Designing an antibody against a CdiI immunity protein

The target is a CdiI immunity protein domain-containing protein from Intrasporangium.

Target sequence: MEYVPVVDRPPGPRISREPLDQYPYLRGLSLDWLDRYDESALDEVDEFLRSHREGIDRESAGHDLSVYLCNWVVVNVEAAYWVLDQFGTCYVELGDVQLDPYRHVVQCIADRRPVARRFVLQAWKLEPPGLV

Starting antibody Fv, numbered sequentially along each chain: VH: DVQLQESGPSLVKPSQTLSLTCSVTGDSISNRFWSWIRKFPGNRLEYMGYVTRKGITWYNPSLKSRISITRDTSKNQYYLDLNSVTTEDTATYYCANKSLEYWGQGTLVTVSA VL: DIVLTQSPATLSVTPGNSVSLSCRASQSIENRLHWYQQKSHESPRLLIKFANQLESGIPSRFSGSGSGTDFTLSINSVETEDFGMYFCQQSYERPPTFGGGTKLEIK

Predicted structure:
């Protein structure tokens, strides 16, 4: 694991290009897609969002799915980094743009609506010029 | 700084697998996303696919799962395998990074009986 | 797939004159259009990224403009080393696709 944290003050929060295994609630559900970061896994996320109505802790699922989507973007979007701020919030950073999927994911859990492909496509289109 | 060099056979028979190697110097292949592109006779370019830092691949649907891109990080090389080739796969093949800023010199592969 | 149509197919120019090469996309690709030069027996070379951003090391006589569906590569005062093929490429959606090219030739 090559998590390379950046000191909070300055230059800012911790960042990494490696996925973070922080899905305690989803791990308890034994989901087989949780360690896959291919496009088929995005369909599994959206099916999970559509099919689960009862017994789901929406806050815990929202947090863990937010972490998962950040992992997916970091693995698949070359310029993307994990950011873990001083308050424990995870989001994706692309140059000067920050994407925070948590509120969007929690709302989609409440509405049982798919979100995964739209979020990751949005991040992909935000890649800065000169991607290496 | 970053340099890429393709290697492999220049002649492949129909129905066989076309296999190419890209050797990378000046950077670790673990630090970037890498791709294969081909240029057909008549100057038509096709983006074939790429592989991420973690080995996740994306392939152009036009290749209908005949394509495989793999890596060997210990050799700093990545590979193209194209199965079941026909004469229509005759092209100059290039390795490059995903965003196409660094290109190899290209290698002509002819598919002929 | 997004089709990129380049025109003209061939452009003849006397060195010192200025030229413009066109690339038209089959749908809006925002600014996700990139320009490459390829001379005989060489690999493609990135000139312009994201429609108008000149790549490091590329002479300032090259410039790009456009957004959406219509894009232009301009070469101010063409030099002899500029002759060759020019391709546009989109990165808006997968598969990335290329235009058919414009051959820039002397005369």
């Amino acid at each position: 694991m090559e998590y390379v944290p950046v000191v909070d003050r300055p230059p800012g929060p911790r960042i990494s290009r490696e996925p973070l295994d922080q899905y305690p609630y989803l791990r308890g559900l034994s989901l087989d897609w949780l360690d896959r970061y291919d496009e088929s896994a995005l369909d599994e996320v959206d099916e999970f969002l559509r099919s689960h109505r009862e017994g789901i802790d929406r806050e815990s699922a929202g947090h863990d799915l937010s972490v998962y989507l950040c992992n997916w973007v970091v693995v698949n979007v070359e310029a993307a980094y994990w950011v873990l701020d001083q308050f424990g919030t995870c989001y994706v950073e692309l140059g000067d743009v920050q994407l925070d999927p948590y509120r969007h994911v929690v709302q989609c859990i409440a509405d049982r609506r798919p979100v995964a492909r739209r979020f990751v496509l949005q991040a992909w289109k935000l890649e800065p010029p000169g991607l290496v | 700084d970053v340099q890429l060099q393709e290697s492999g056979p220049s002649l492949v028979k129909p129905s066989q697998t076309l296999s190419l190697t890209c050797s990378v110097t000046g950077d670790s292949i673990s630090n970037r996303f890498w791709s294969w592109i081909r240029k057909f006779p008549g100057n038509r370019l096709e983006y074939m696919g790429y592989v991420t830092r973690k080995g996740i691949t994306w392939y152009n649907p036009s290749l209908k799962s005949r394509i495989s891109i793999t890596r060997d990080t210990s050799k700093n090389q990545y590979y193209l395998d194209l199965n079941s080739v026909t004469t229509e796969d005759t092209a100059t093949y290039y390795c490059a990074n995903k965003s196409l800023e660094y290109w190899g010199q290209g290698t002509l592969v002819t598919v002929s009986a | 797939d997004i089709v990129l149509t380049q025109s003209p197919a061939t452009l003849s120019v006397t060195p010192g004159n200025s030229v413009s090469l066109s690339c038209r996309a089959s749908q809006s690709i925002e600014n996700r259009l990139h320009w490459y030069q390829q001379k005989s027996h060489e690999s493609p070379r990135l000139l312009i990224k994201f429609a108008n951003q000149l790549e490091s090391g590329i002479p300032s006589r090259f410039s790009g403009s456009g957004s959406g569906t219509d894009f232009t590569l301009s070469i101010n005062s063409v030099e002899t080393e500029d002759f060759g093929m020019y391709f546009c490429q989109q990165s808006y959606e997968r598969p990335p696709t290329f235009g058919g090219g414009t051959k820039l030739e002397i005369k």

Every structure and binding effect described here is computed, and none has been measured.

How would you rate heavy Ile56Ser, in CDR-H2, as a change to the starting design?

Prediction: Very harmful, most likely. The isoleucine rests against Asp38 in a target loop, and with serine the antibody has no dependable modelled position on the target. A small polar side chain probably cannot replace that branched, nonpolar surface. The starting sequence remains the working design.

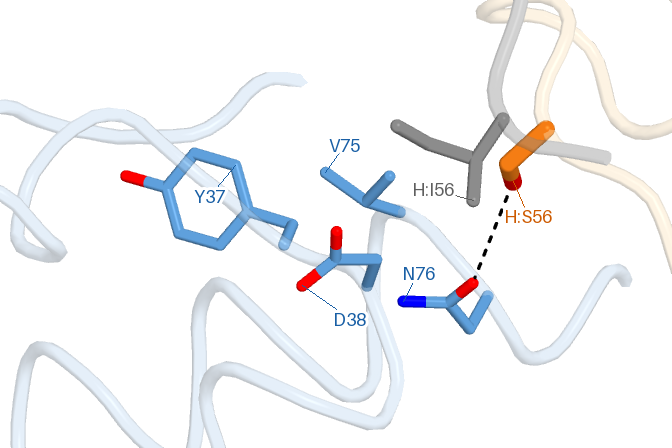
Heavy Ile56Ser beside target Tyr37 and Asp38, with the old side chain gray, the new one orange and target residues blue. The close-ups each come from a single predicted structure, whose polar contacts are dashed; the text goes by what most predictions agree on, which may be fewer bonds.

Can you tell whether heavy Lys98Tyr, in CDR-H3, damages the interface?

Prediction: Yes, binding likely suffers. The lysine forms a salt bridge with target Glu127, whereas the tyrosine candidate cannot be placed with confidence. Trading a flexible, positive side chain for a neutral ring plausibly leaves that acid without a partner. Lysine stays.

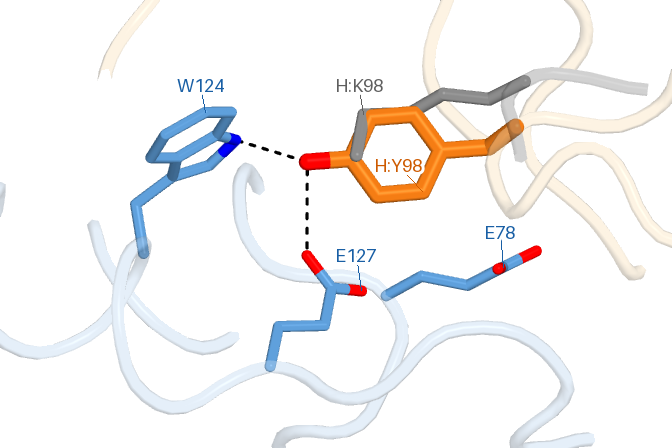
Heavy Lys98Tyr with target Glu78, Trp124 and Glu127.

Does light Phe50Ala, in CDR-L2, make this antibody a better binder?

Prediction: Yes, it does. The phenylalanine lies against Pro128 and Pro129 in the target's C-terminal loop. Alanine reaches only Pro129, but light Arg32 now meets that proline too and gains a hydrogen bond to the backbone of target Glu127. Removing the ring may let the loop settle closer to the light chain. This candidate becomes the working design.

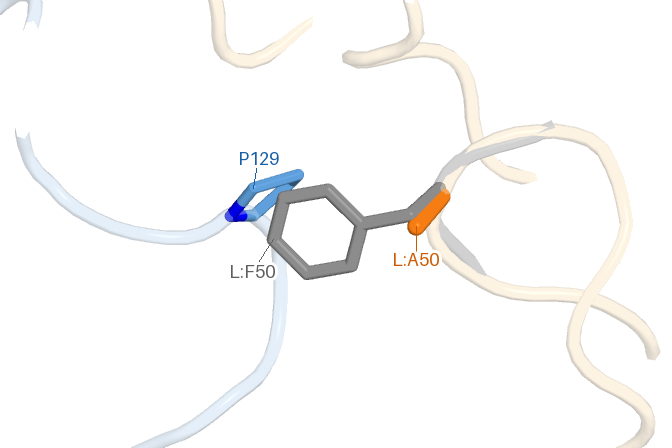
Light Phe50Ala near target Pro129, with the old binder laid onto the new pose.

How would you rate heavy Ser99Asn, in CDR-H3?

Prediction: Neutral, most likely. In the working design, the serine only grazes target Glu78 and Val132. The longer asparagine, also polar, rests against target Leu131, but that contact apparently adds little. The change is not carried forward.

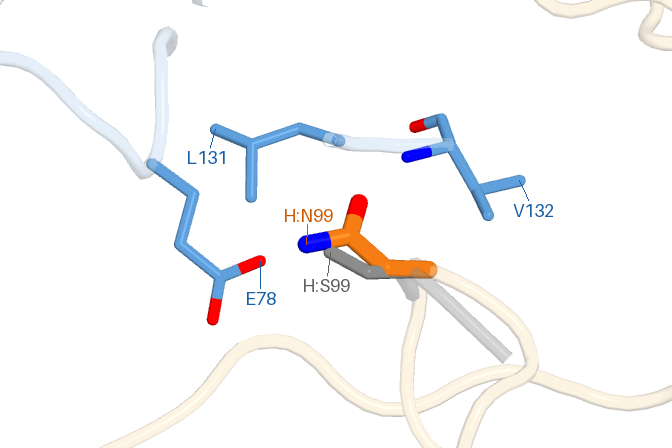
Heavy Ser99Asn with target Glu78, Leu131 and Val132.

Would heavy Phe33Leu, in CDR-H1, damage the interface?

Prediction: Yes, binding likely suffers badly. The phenylalanine lies across target Asn76, Val77 and Glu78, where a helix gives way to a loop, and its backbone hydrogen bonds to Glu78. With leucine, no reliable arrangement emerges. Leucine is hydrophobic too, so the size and flat shape of the ring probably matter. Phenylalanine stays.

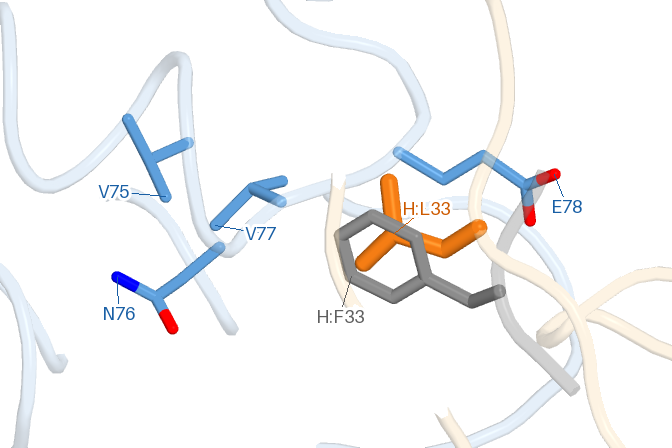
Heavy Phe33Leu with target Asn76, Val77 and Glu78.

Do heavy Lys54Tyr and light Asn31Met, Arg32Phe and Glu93Thr together make a better binder?

Prediction: No, a worse one. In CDR-H2, heavy Tyr54 keeps the lysine's contact with target Val75 and adds target Pro19, but gives up the salt bridge to target Glu18. In CDR-L1, light Phe32 leans on target Lys125 and Leu126, replacing the arginine's hydrogen bonds to the backbone of target Lys125 and Glu127 and its contact with target Pro129. Light Met31 and Thr93, the latter in CDR-L3, lose the faint contacts of their predecessors.

Elsewhere, heavy Ser99 meets target Pro129 and heavy Glu101 hydrogen bonds to the backbone of target Gly130. The lost polar interactions may outweigh these gains, but no single change can be blamed. None is kept.

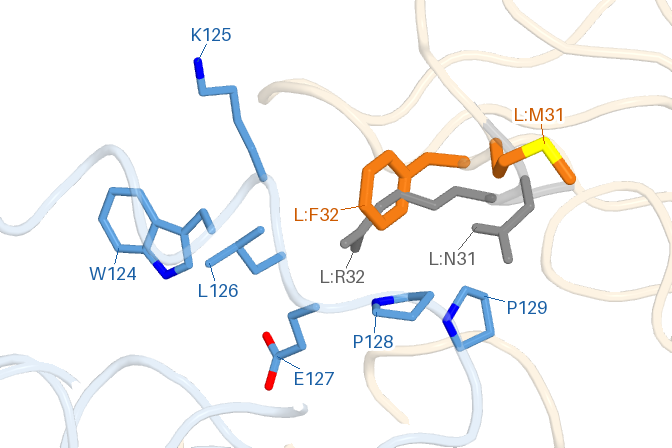
Light Arg32Phe and Asn31Met beside the target stretch from Trp124 to Pro129.

How would you rate heavy Lys98Phe?

Prediction: Very harmful, most likely. The ring touches target Glu78, but the salt bridge to target Glu127 is gone. Both aromatic replacements have lowered predicted binding, which suggests that this acidic patch calls for a positive charge, a slender side chain or both. Lysine stays.

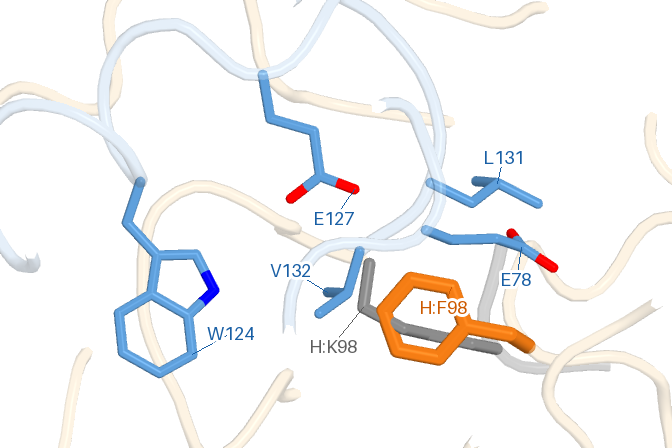
Heavy Lys98Phe with target Glu78, Trp124 and Glu127.

Can you tell whether heavy Phe33Asn damages the interface?

Prediction: Yes, binding likely suffers severely. The ring's fit against target Asn76, Val77 and Glu78 gives way to an uncertain placement of the antibody. An amide could hydrogen bond to such polar neighbours, but it probably covers too little of the surface. The working design is unchanged.

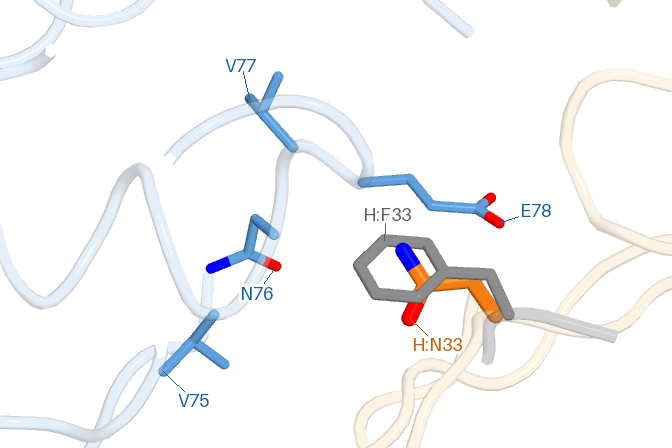
Heavy Phe33Asn with target Asn76, Val77 and Glu78.

Does heavy Phe33Tyr make this a better binder?

Prediction: No, a far worse one. Tyrosine keeps the ring that lies over target Asn76 through Glu78 and adds only a hydroxyl, yet the modelled complex again becomes unreliable. Taken with leucine and asparagine, this suggests a snug site that needs the ring and cannot accommodate a polar group at its tip. Phenylalanine stays.

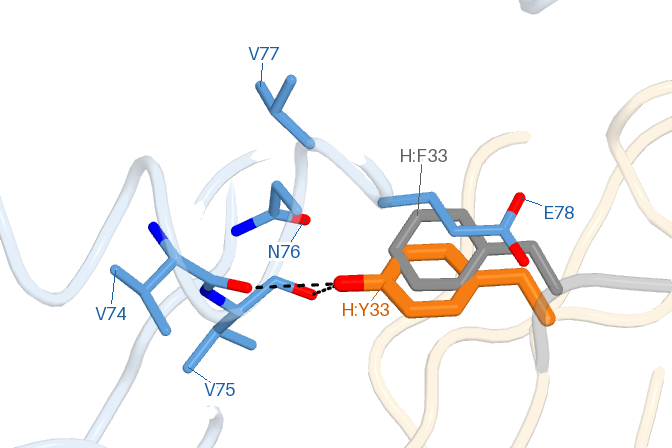
Heavy Phe33Tyr beside the target stretch from Val74 to Glu78.

How would you rate light Arg32Asp?

Prediction: Harmful, most likely. Aspartate still touches target Pro129 but loses the arginine's hydrogen bonds to the backbone of target Lys125 and Glu127. It also brings a negative charge toward backbone oxygens and an acidic side chain, which may repel it. Arginine stays.

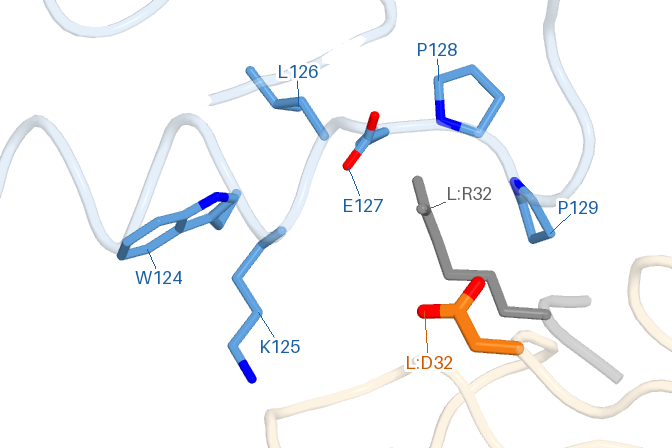
Light Arg32Asp with target Lys125, Glu127 and Pro129.

Would light Arg32His damage the interface?

Prediction: No, binding likely holds. Histidine keeps the contact with target Pro129 and gives up the same backbone hydrogen bonds as aspartate. Those bonds therefore seem dispensable, and aspartate's charge is the likelier cause of its poorer showing. With no gain, the change is not adopted.

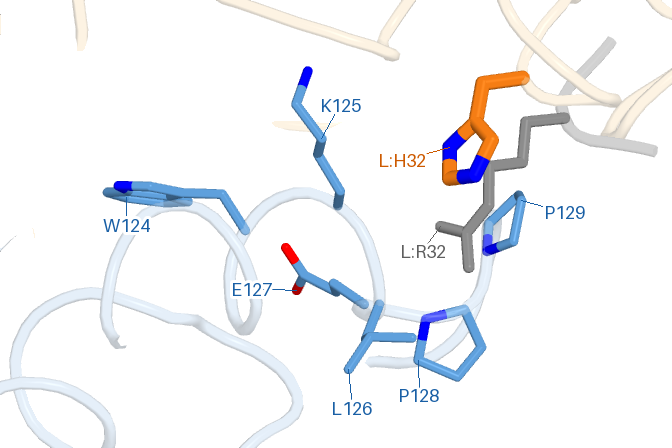
Light Arg32His with target Lys125, Glu127 and Pro129.

Does heavy Arg53Lys, in CDR-H2, make this a better binder?

Prediction: No, a much worse one. The arginine lies against target Arg17 and Glu78 and hydrogen bonds to the Glu78 backbone. Lysine loses all of this while still holding a positive charge near Arg17. Light Tyr92 gains a hydrogen bond to target Lys125, and light Arg32 slips off target Pro129. Arginine's flat guanidinium group can stack and donate hydrogen bonds in several directions, which may be what makes the like charge tolerable. Arginine stays.

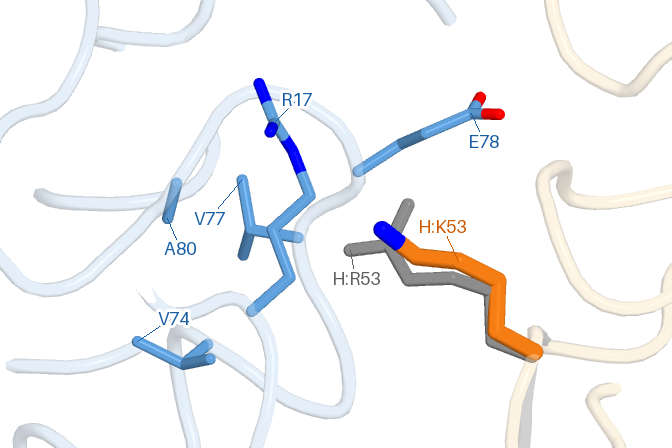
Heavy Arg53Lys with target Arg17, Val77 and Glu78.

How would you rate light Arg32Tyr?

Prediction: Neutral, most likely. Like histidine, tyrosine rests on target Pro129 without the arginine's backbone hydrogen bonds. Rings often sit well against proline, which may make up the difference. The working design keeps arginine.

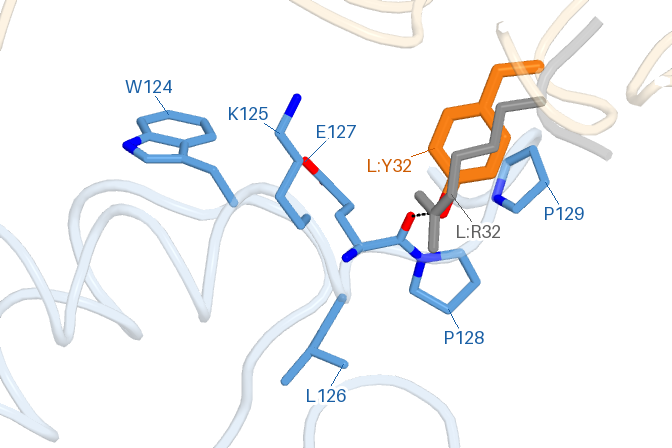
Light Arg32Tyr with target Lys125, Glu127 and Pro129.

Can you tell whether light Arg94Pro, in CDR-L3, damages the interface?

Prediction: No, binding likely holds. The arginine forms a salt bridge with target Glu39 and leans on target Trp124. Proline gives up the bridge but meets both Trp124 and target Leu121. Light Pro96 also reaches Trp124, while light Arg32 loses touch with target Pro129. Nonpolar contact seems to offset the lost charge pair, and the change is not kept.

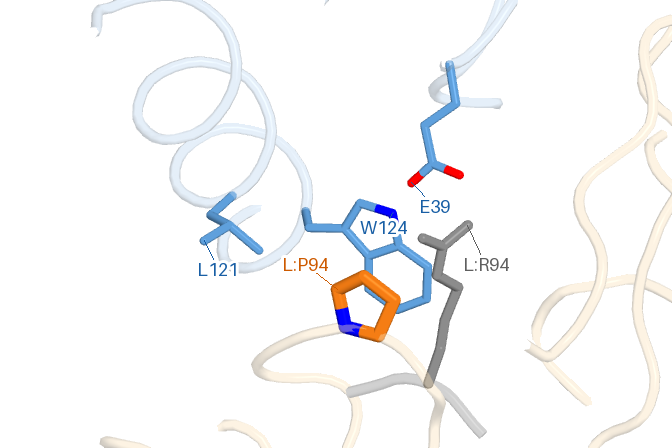
Light Arg94Pro with target Glu39, Leu121 and Trp124.

Does light His34Trp, in CDR-L1, make this a better binder?

Prediction: Yes, it does. Histidine touches target Pro129, and the larger tryptophan extends over target Gly130 as well. Glycine has no side chain, so a broad ring can plausibly lie close along the backbone there. Light Tyr92 gains a hydrogen bond to target Lys125, though light Arg32 loses its contact with Pro129. This candidate becomes the working design.

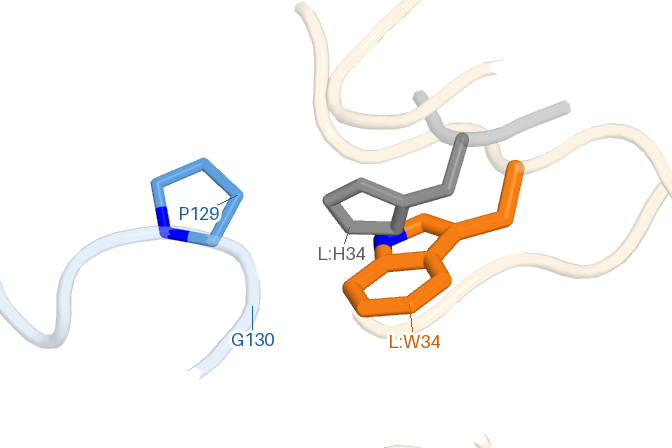
Light His34Trp with target Pro129 and Gly130.

How would you rate heavy Thr52Asn, Ser99Asn and Glu101Gly combined with light Lys49Arg?

Prediction: Beneficial, most likely. In CDR-H2, heavy Thr52 only brushes target Val75 and Asn76, whereas asparagine hydrogen bonds to the Val75 backbone and to Asn76. Heavy Asn99 turns a faint contact into a hydrogen bond with the backbone of target Leu131, and it rests against target Val132. Heavy Gly101, also in CDR-H3, gives up the glutamate's contact with target Gly130. In the framework, light Lys49 has no lasting contact, but arginine hydrogen bonds to the Gly130 backbone and lies against Gly130 and Val132.

Elsewhere, heavy Lys98 gains a salt bridge to target Glu78 and heavy Ile56 rests on target Asp38, while heavy Phe33 loses touch with target Val77. Removing the glutamate may make room for the arginine, but the credit belongs to the group, and heavy Ser99Asn alone was predicted to be neutral in an earlier design. All four changes enter the working design.

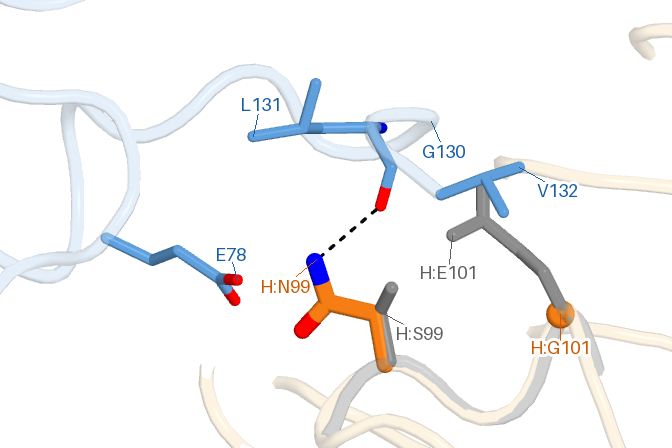
Heavy Ser99Asn and Glu101Gly with target Gly130, Leu131 and Val132.

Would heavy Arg32Ile, Phe33Tyr, Ile56Ser and Tyr102Val together damage the interface?

Prediction: Yes, binding likely suffers greatly. Beforehand, heavy Arg32 in CDR-H1 skims target Glu78 and Val132, heavy Phe33 covers target Asn76 and Glu78, heavy Ile56 meets target Tyr37 and Asp38, and heavy Tyr102 in CDR-H3 rests on Val132. Afterwards, the antibody cannot be placed reliably. Heavy Phe33Tyr and Ile56Ser each caused a large predicted loss alone, so they may be enough to explain this one, and the effects of the other two remain unknown. None is kept.

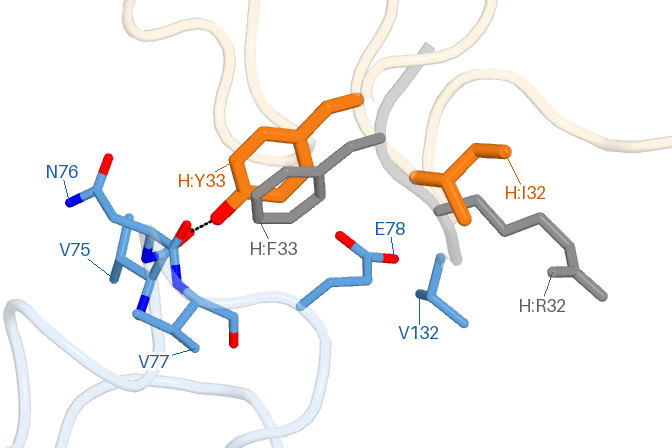
Heavy Phe33Tyr and Arg32Ile with target Asn76, Glu78 and Val132.

The best design overall carries heavy Thr52Asn, Ser99Asn and Glu101Gly with light His34Trp, Lys49Arg and Phe50Ala. It is predicted to bind far better than the start, through a confidently modelled interface.

Final sequence: VH: DVQLQESGPSLVKPSQTLSLTCSVTGDSISNRFWSWIRKFPGNRLEYMGYVNRKGITWYNPSLKSRISITRDTSKNQYYLDLNSVTTEDTATYYCANKNLGYWGQGTLVTVSA VL: DIVLTQSPATLSVTPGNSVSLSCRASQSIENRLWWYQQKSHESPRLLIRAANQLESGIPSRFSGSGSGTDFTLSINSVETEDFGMYFCQQSYERPPTFGGGTKLEIK

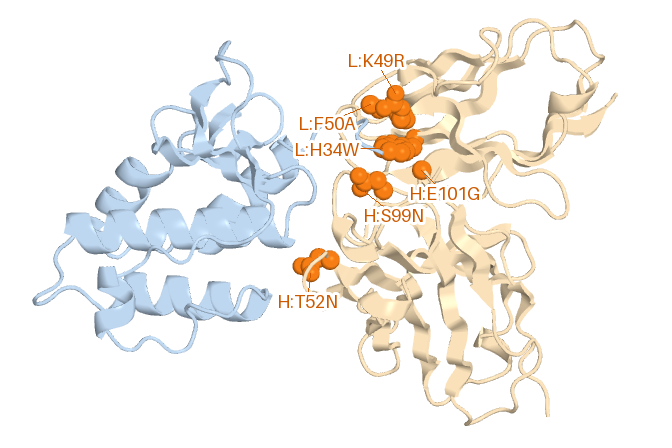
The whole final complex, with the target pale blue, the binder pale orange and side chains that differ from the start as orange spheres.

What does this target want from a binder? Around target Asn76 and Glu78, the predictions favor phenylalanine at heavy 33 and arginine at heavy 53. They also favor lysine at heavy 98, between target Glu78 and Glu127, and the nonpolar bulk of isoleucine at heavy 56, against target Tyr37 and Asp38.

Along the target's C-terminal loop, they favor a small side chain at light 50 and tryptophan at light 34. As a group, they favor hydrogen bond donors for the target backbone, namely asparagine at heavy 52 and 99 and arginine at light 49, together with glycine at heavy 101. There is more freedom at light 32, where arginine, histidine and tyrosine fare alike, and at light 94, where proline can stand in for arginine.

The predictions argue against an acid at light 32, an aromatic ring at heavy 98 and serine at heavy 56. Even substitutions that look mild, tyrosine at heavy 33 and lysine at heavy 53, are expected to cost a great deal of binding.